The target is an IPT/TIG domain-containing protein from a Gemmatimonadota bacterium.

Target sequence: MPGSYALKSFCSGTKPDRAGTSGNNITITGTNAIGNFSASVTSQGITTNYSGTYSTTPPDGITVHLTSPLPTDLVGTYRLRNDSLAVSGTVAGQRLSLVGTRVP

Starting nanobody, numbered sequentially along the chain: QVQLQESGGGLVQAGGSLRLSCAASGHTSSLLGAGWFRQAPGKEREFVGAIHLVQGKTSYADSVKDRFTISRDNAKNTVYLEMNNLKPEDTAVYYCAANVLLLPGIDDPDGWAYWGQGTQVTVSS

All structures and binding outcomes here come from computation, and none has been measured.

## Variant 1

The nanobody receives L31Q, Q55M and D110Q. Leu31 and Gln55 only graze target Leu70 and Thr47, while Asp110, in CDR3, forms a salt bridge with target Lys15.

Predicted affinity is essentially unchanged, so the starting design remains the parent sequence. The first two positions stay peripheral and Gln110 loses the salt bridge, suggesting that this charge pair is dispensable.

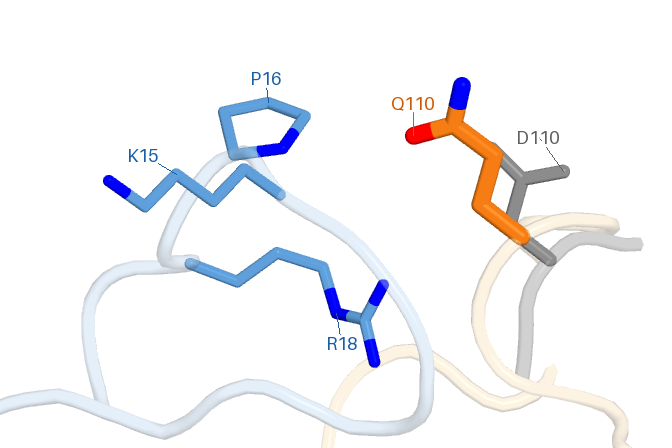
D110Q near target Lys15, Pro16 and Arg18, with the old side chain gray, the new one orange and target residues blue. Throughout, dashed lines are the polar contacts of just the one model drawn; only those that persist from model to model count as bonds in the text.

## Variant 2

S29P replaces a CDR1 serine that brushes target Leu70. I106F replaces an isoleucine that rests on target Ser43 and Gln44, with a backbone hydrogen bond to Ser43.

Predicted affinity holds level, and neither substitution is kept. Pro29 makes no lasting contact. Phe106 also reaches target Ile46, but the backbone bonds from binder positions 103 and 106 to Ser43 disappear, perhaps canceling any gain.

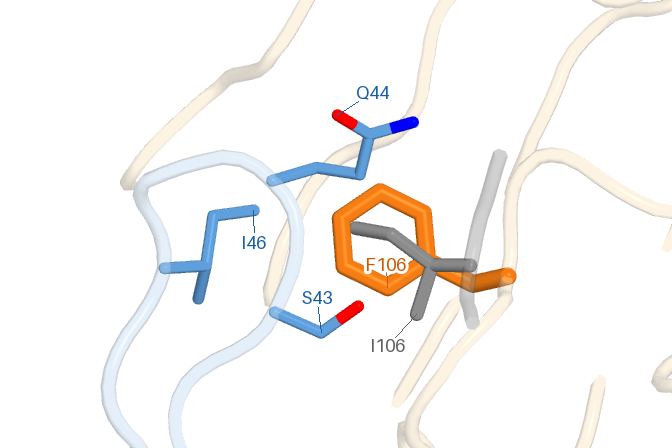
I106F beside target Ser43, Gln44 and Ile46.

## Variant 3

S30R and D108Q alter the interface's edges: Ser30 skims target Leu70, and Asp108 has no stable partner.

Predicted affinity rises, making this the parent sequence. Arg30 only brushes target Leu70 and Pro71, and Gln108 target Arg18, while binder Asp110 gains a salt bridge to Arg18. That pairing may help, but the new side chains' light contacts explain little.

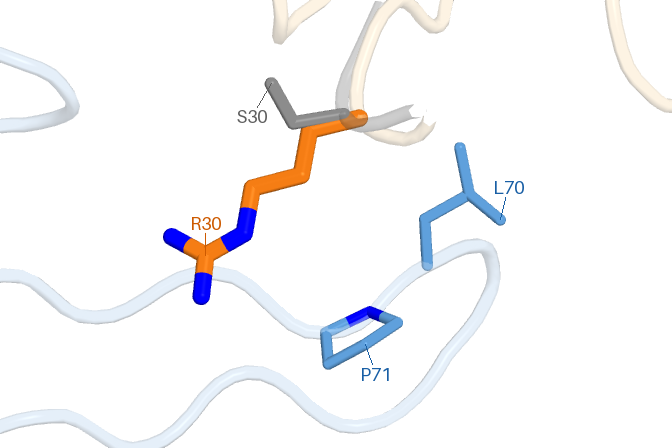
S30R near target Leu70 and Pro71.

## Variant 4

L101Y, L102I and G105Y all lie in CDR3. Leu101 sits against target Tyr50 and Val91, while the backbones of Leu102 and Gly105 hydrogen-bond to target Tyr50 and Ser43, respectively.

The variant is a comparable predicted binder, and the parent sequence stays. The nanobody repositions: Tyr101 spreads over target Leu70, Val91 and their neighbors, Ile102 and Tyr105 reach target Phe10, and Tyr105 bonds to target Asn24. Binder Leu32, Val54 and Lys57 lose packing, so CDR3 apparently gains at the other loops' expense.

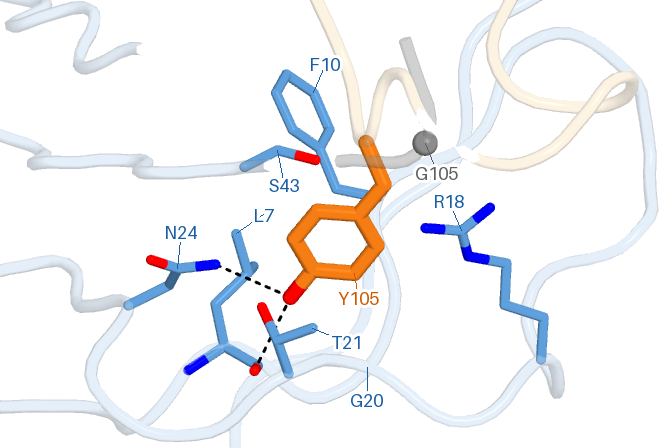
G105Y among target Leu7, Phe10, Gly20, Asn24 and Ser43.

## Variant 5

This variant combines A50K, L103R, P104N and A113S. Ala50 lies lightly against target Ile46 and Ala113 meets target Gln94. Leu103 covers target Phe10 and Leu96, with a backbone bond to Ser43, and Pro104 touches target Leu7 and Val41.

Predicted affinity falls sharply, and the variant is discarded. No reliable binding arrangement emerges, so there are no new contacts to interpret. Placing charged arginine against a hydrophobic patch is one plausible cause.

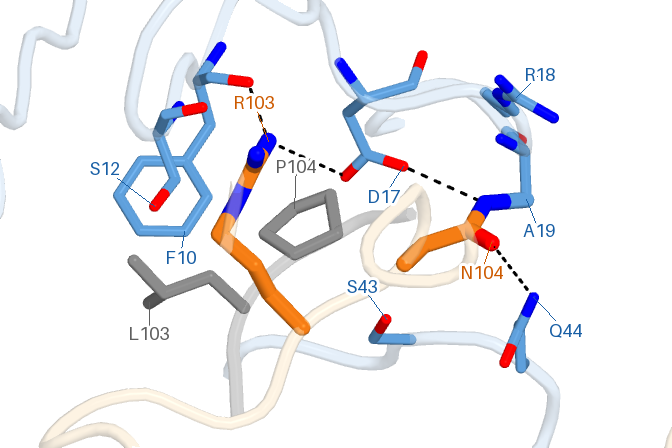
P104N and L103R with target Phe10, Ser12, Arg18 and Ser43.

## Variant 6

Next come A50E, D107N, D110E and G111R. Ala50 grazes target Ile46, and Asp107 hydrogen-bonds to target Gln44. Asp110 contacts target Lys15 and pairs with target Arg18, which Gly111 brushes.

The result is a poorer predicted binder and is dropped. Arg111 forms a salt bridge with target Asp17, and Glu110 makes backbone bonds to target Ser12 and Gln94. However, Glu50 and Asn107 make only faint contact, and binder Phe47 and Ser59 lose contacts around target Gln44, which may outweigh those additions.

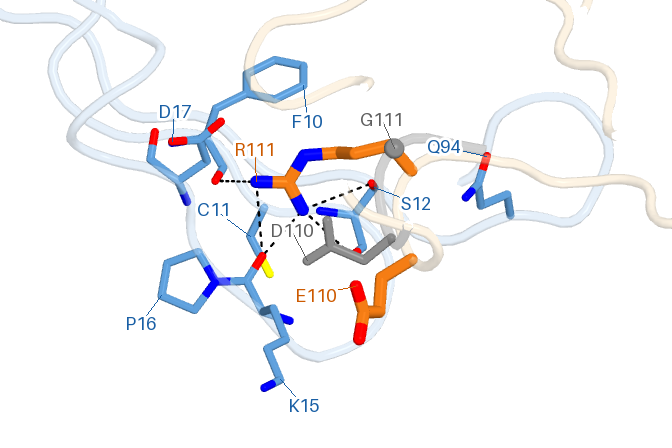
D110E and G111R near target Ser12, Lys15, Asp17 and Gln94.

## Variant 7

P104V, I106N and D107Y replace the proline touching target Leu7 and Val41, the isoleucine on target Ser43 and Gln44, and the aspartate bonded to Gln44.

Predicted affinity falls steeply, and the parent sequence stands. Val104 moves to target Phe10, Ser12 and Leu96, Asn106 bonds to target Asp17 and Gln44, and Tyr107 makes little contact. Losing the backbone bonds from positions 105 and 106 to target Ser43 and the bond from 107 to Gln44 probably loosens the loop.

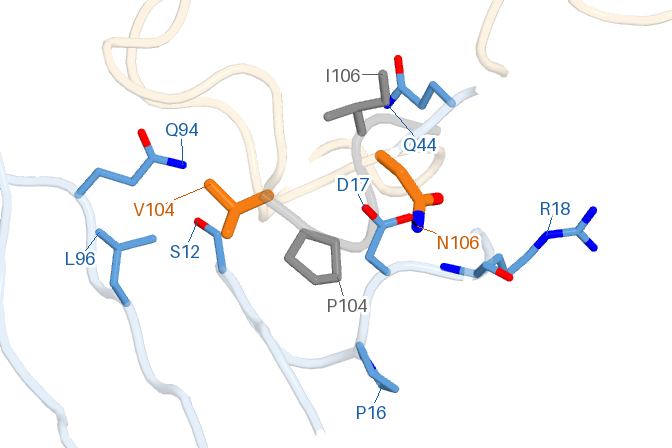
P104V and I106N near target Ser12, Asp17, Gln44 and Leu96, with the old binder overlaid on the new pose.

## Variant 8

H52N and K57S change two CDR2 residues lying on target Ile46; His52 also packs against and bonds to target Thr48. N99D and V100L change CDR3 residues that graze target Gln94 and rest on target Ala92, respectively.

This much poorer predicted binder is set aside. Asn52 keeps the hydrogen bond and Asp99 pairs with target Lys15, but positions 52, 57 and 100 all lose close packing. The shorter CDR2 side chains likely leave hydrophobic Ile46 less covered.

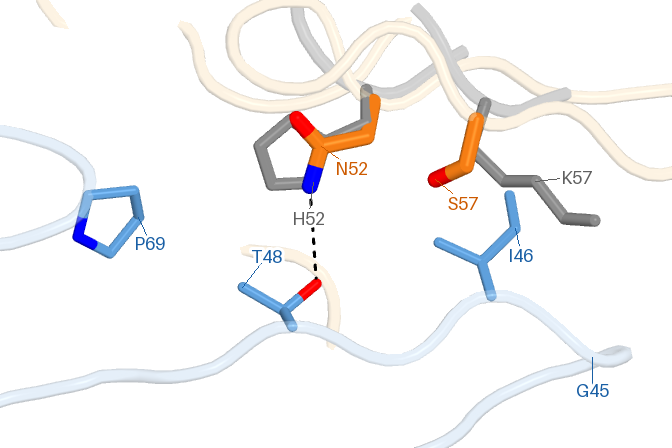
H52N and K57S near target Ile46 and Thr48.

## Variant 9

The substitutions are S59N, L102P, G105D and A113V. Ser59 bonds to the backbone of target Gln44 and packs there and on Ile46. The backbones of Leu102 and Gly105 bond to target Tyr50 and Ser43, and Ala113 touches target Gln94.

A large fall in predicted affinity rules the variant out. Asp105 pairs with target Arg18 and Val113 reaches target Gly93, but Asn59 loses packing and both backbone bonds from CDR3 positions 102 and 105 vanish. Proline has no amide hydrogen to donate, which could explain the loss at 102.

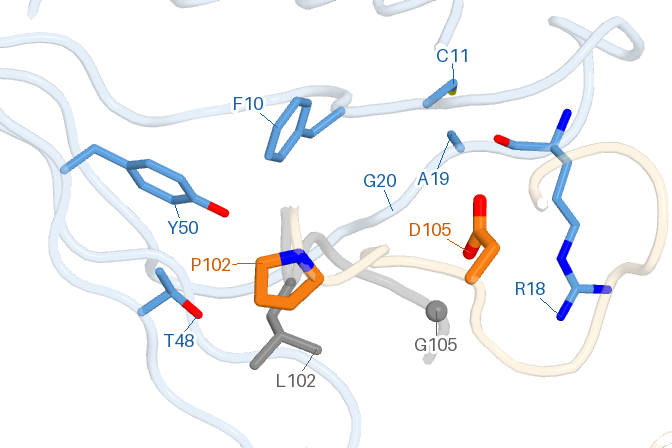
G105D and L102P with target Arg18, Thr48 and Tyr50.

## Variant 10

N99I, L102F, Q108E and A113P span CDR3. Asn99 brushes target Gln94, where Ala113 packs. Leu102 has its backbone bond to target Tyr50, and Gln108 grazes target Arg18.

This is a better predicted binder and becomes the parent sequence. Phe102 retains the backbone bond while covering target Ser43 and Ile46, and Glu108 forms a salt bridge with Arg18. Ile99 and Pro113 pack against Gln94, to which the backbone of binder Val100 now bonds. Added packing and complementary charge probably help, though no single substitution can be credited.

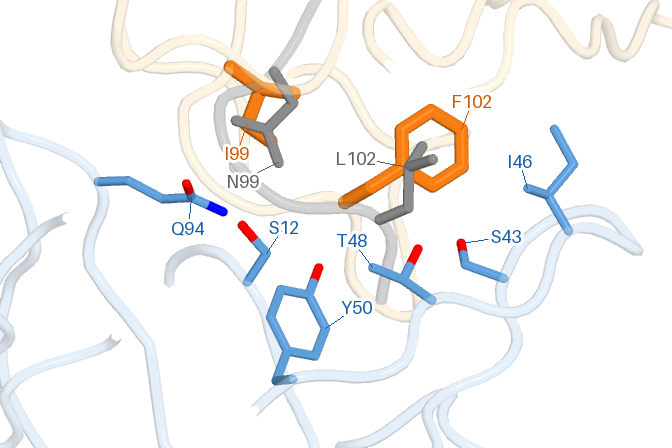
L102F and N99I with target Ser43, Ile46, Tyr50 and Gln94.

## Variant 11

L101V shortens a leucine that touches target Val91 and bonds through its backbone to target Gln94. P104T replaces the proline lying on target Phe10 and Val41.

Predicted affinity barely moves, so the parent sequence is retained. Val101 adds contact with target Tyr50, and Thr104 hydrogen-bonds to target Asp17 and the Phe10 backbone. Binder Phe47 and Ser59 lose interactions with target Gln44, possibly offsetting these gains.

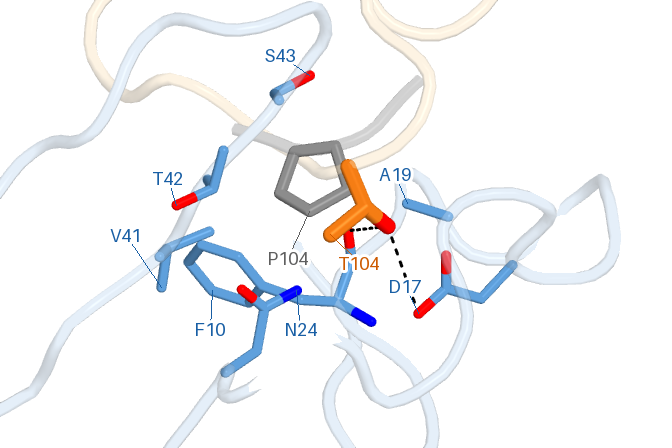
P104T near target Phe10, Asp17, Ala19 and Val41.

## Variant 12

L101V and P104T return, again replacing the residues on target Val91 and Phe10, now with G105R. Gly105 only skims target Ser43.

Predicted affinity rises, and all three enter the parent sequence. Val101 again meets target Tyr50, and Thr104 bonds to the backbone of Phe10. Comparison with variant 11 points to G105R as the deciding change in this background. Its contacts do not explain why: Arg105 lies near target Arg18, where like charges should repel.

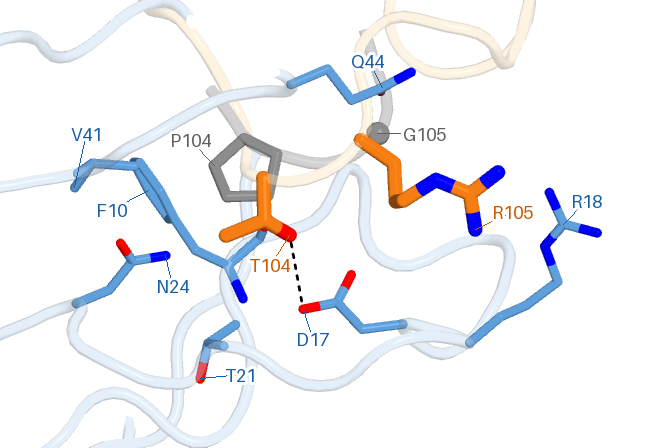
P104T and G105R near target Phe10, Asp17 and Arg18.

## Variant 13

This variant carries Q55S, V101F and I106L. Gln55 bonds to the backbone of target Thr47, Val101 sits on target Tyr50 and Val91, and Ile106 lies along target Ser43 and Gln44.

Predicted affinity falls substantially, and nothing is carried forward. Ser55 loses contact, Leu106 preserves the old interactions, and Phe101 extends to target Leu66, Thr72 and Leu96. Binder Val100 and Asp107 lose packing, hinting at a disturbed loop, but bulk alone is a doubtful cause because Tyr101 was tolerated earlier.

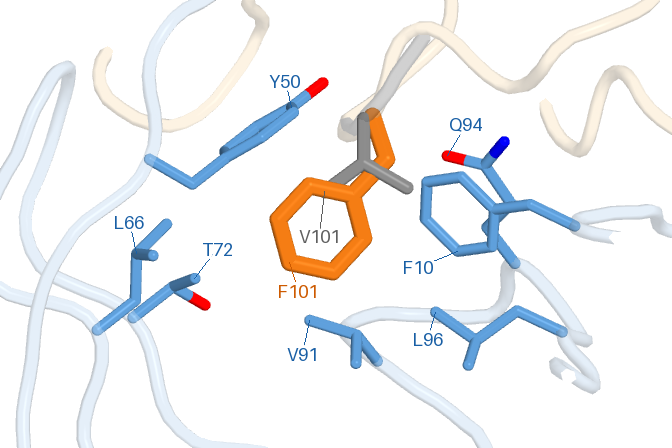
V101F among target Tyr50, Leu66, Thr72, Val91 and Leu96.

## Variant 14

Q55S is joined by V101P, T104P and E108D. The outgoing residues bond to target Thr47 (Gln55), Gln94 (Val101) and Phe10 (Thr104), and form a salt bridge with target Arg18 (Glu108).

The variant is a far poorer predicted binder and is not kept. The nanobody shifts, and all those polar interactions disappear. Pro101 touches target Thr72, and Pro104 target Phe10 and Cys11. The prolines probably disrupt backbone bonding, while the shorter Ser55 and Asp108 may not reach their partners.

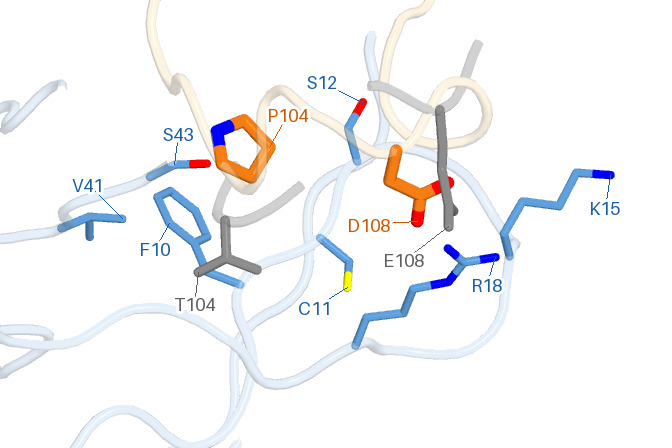
T104P and E108D near target Phe10, Cys11 and Arg18.

## Variant 15

R30Y and K57S replace side chains resting on target Ala92 and Ile46, respectively.

Predicted affinity falls, leaving the parent sequence in place. Tyr30 still meets Ala92, but Ser57 hardly reaches Ile46, and binder Asp107 loses a backbone bond to target Gln44. As in variant 8, lysine's long aliphatic stem may be missed, although R30Y could also contribute.

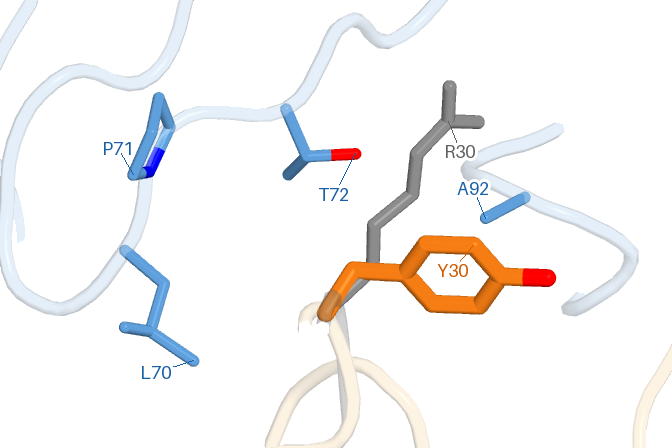
R30Y near target Leu70, Pro71, Thr72 and Ala92.

## Variant 16

T104Y replaces the threonine bonded to target Phe10. D107S replaces the aspartate that packs on target Gln44 and bonds to it through both backbone and side chain.

The pair gives a poorer predicted binder and is dropped. Tyr104 lies against target Arg18 and Ala19 without bonding to Phe10, and Ser107 retains only side-chain bonding to Gln44. Weaker anchoring at both sites is the likely cost.

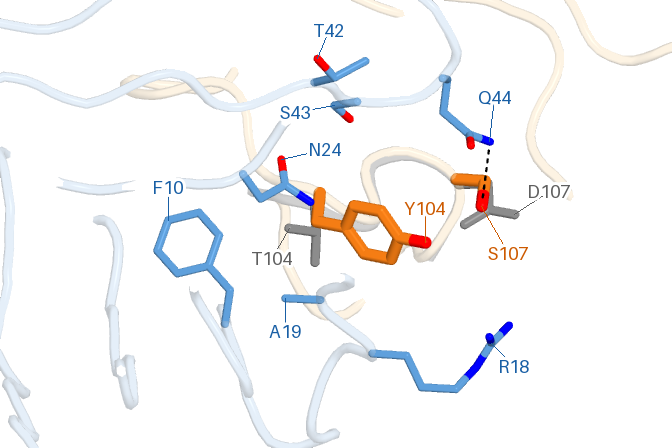
T104Y and D107S near target Phe10, Arg18, Ala19 and Gln44.

## What the predictions favor

The best design is variant 12, a far better predicted binder than the start, with a confidently modelled interface. It carries S30R, N99I, L101V, L102F, P104T, G105R, D108E and A113P.

Final sequence: QVQLQESGGGLVQAGGSLRLSCAASGHTSRLLGAGWFRQAPGKEREFVGAIHLVQGKTSYADSVKDRFTISRDNAKNTVYLEMNNLKPEDTAVYYCAAIVVFLTRIDEPDGWPYWGQGTQVTVSS

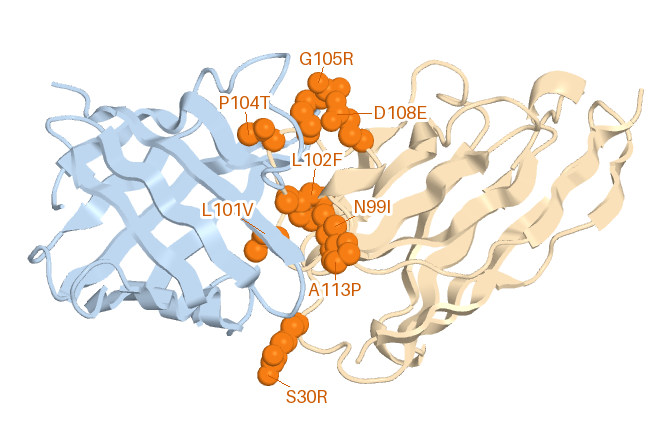
The final complex, with the target pale blue, the binder pale orange and side chains that differ from the start as orange spheres.

The predictions favor a CDR3 that combines hydrophobic packing with backbone hydrogen bonds to target Phe10, Ser43, Gln44, Tyr50 and Gln94. Binder Val101 covers target Tyr50 and Val91, Phe102 covers target Ile46, and Leu103 covers target Phe10, while Ile99 and Pro113 pack against Gln94. Polar partners complete the loop: Thr104 for the Phe10 backbone, Asp107 for Gln44 and Glu108 for target Arg18. Arg105 is favored alongside Val101 and Thr104, for unclear reasons.

Outside CDR3, the favored design keeps hydrophobic Leu32 and Val54 on target Leu70, and side chains long enough to cover target Ile46, namely His52 and Lys57.

Although these substitutions were only tried in combination, the predictions discourage proline at binder positions 101 or 102, charge at 50 or 103, serine at 55 or 57, and replacing Asp107. New salt bridges or extra contacts bring little predicted benefit when established packing and backbone bonds are lost.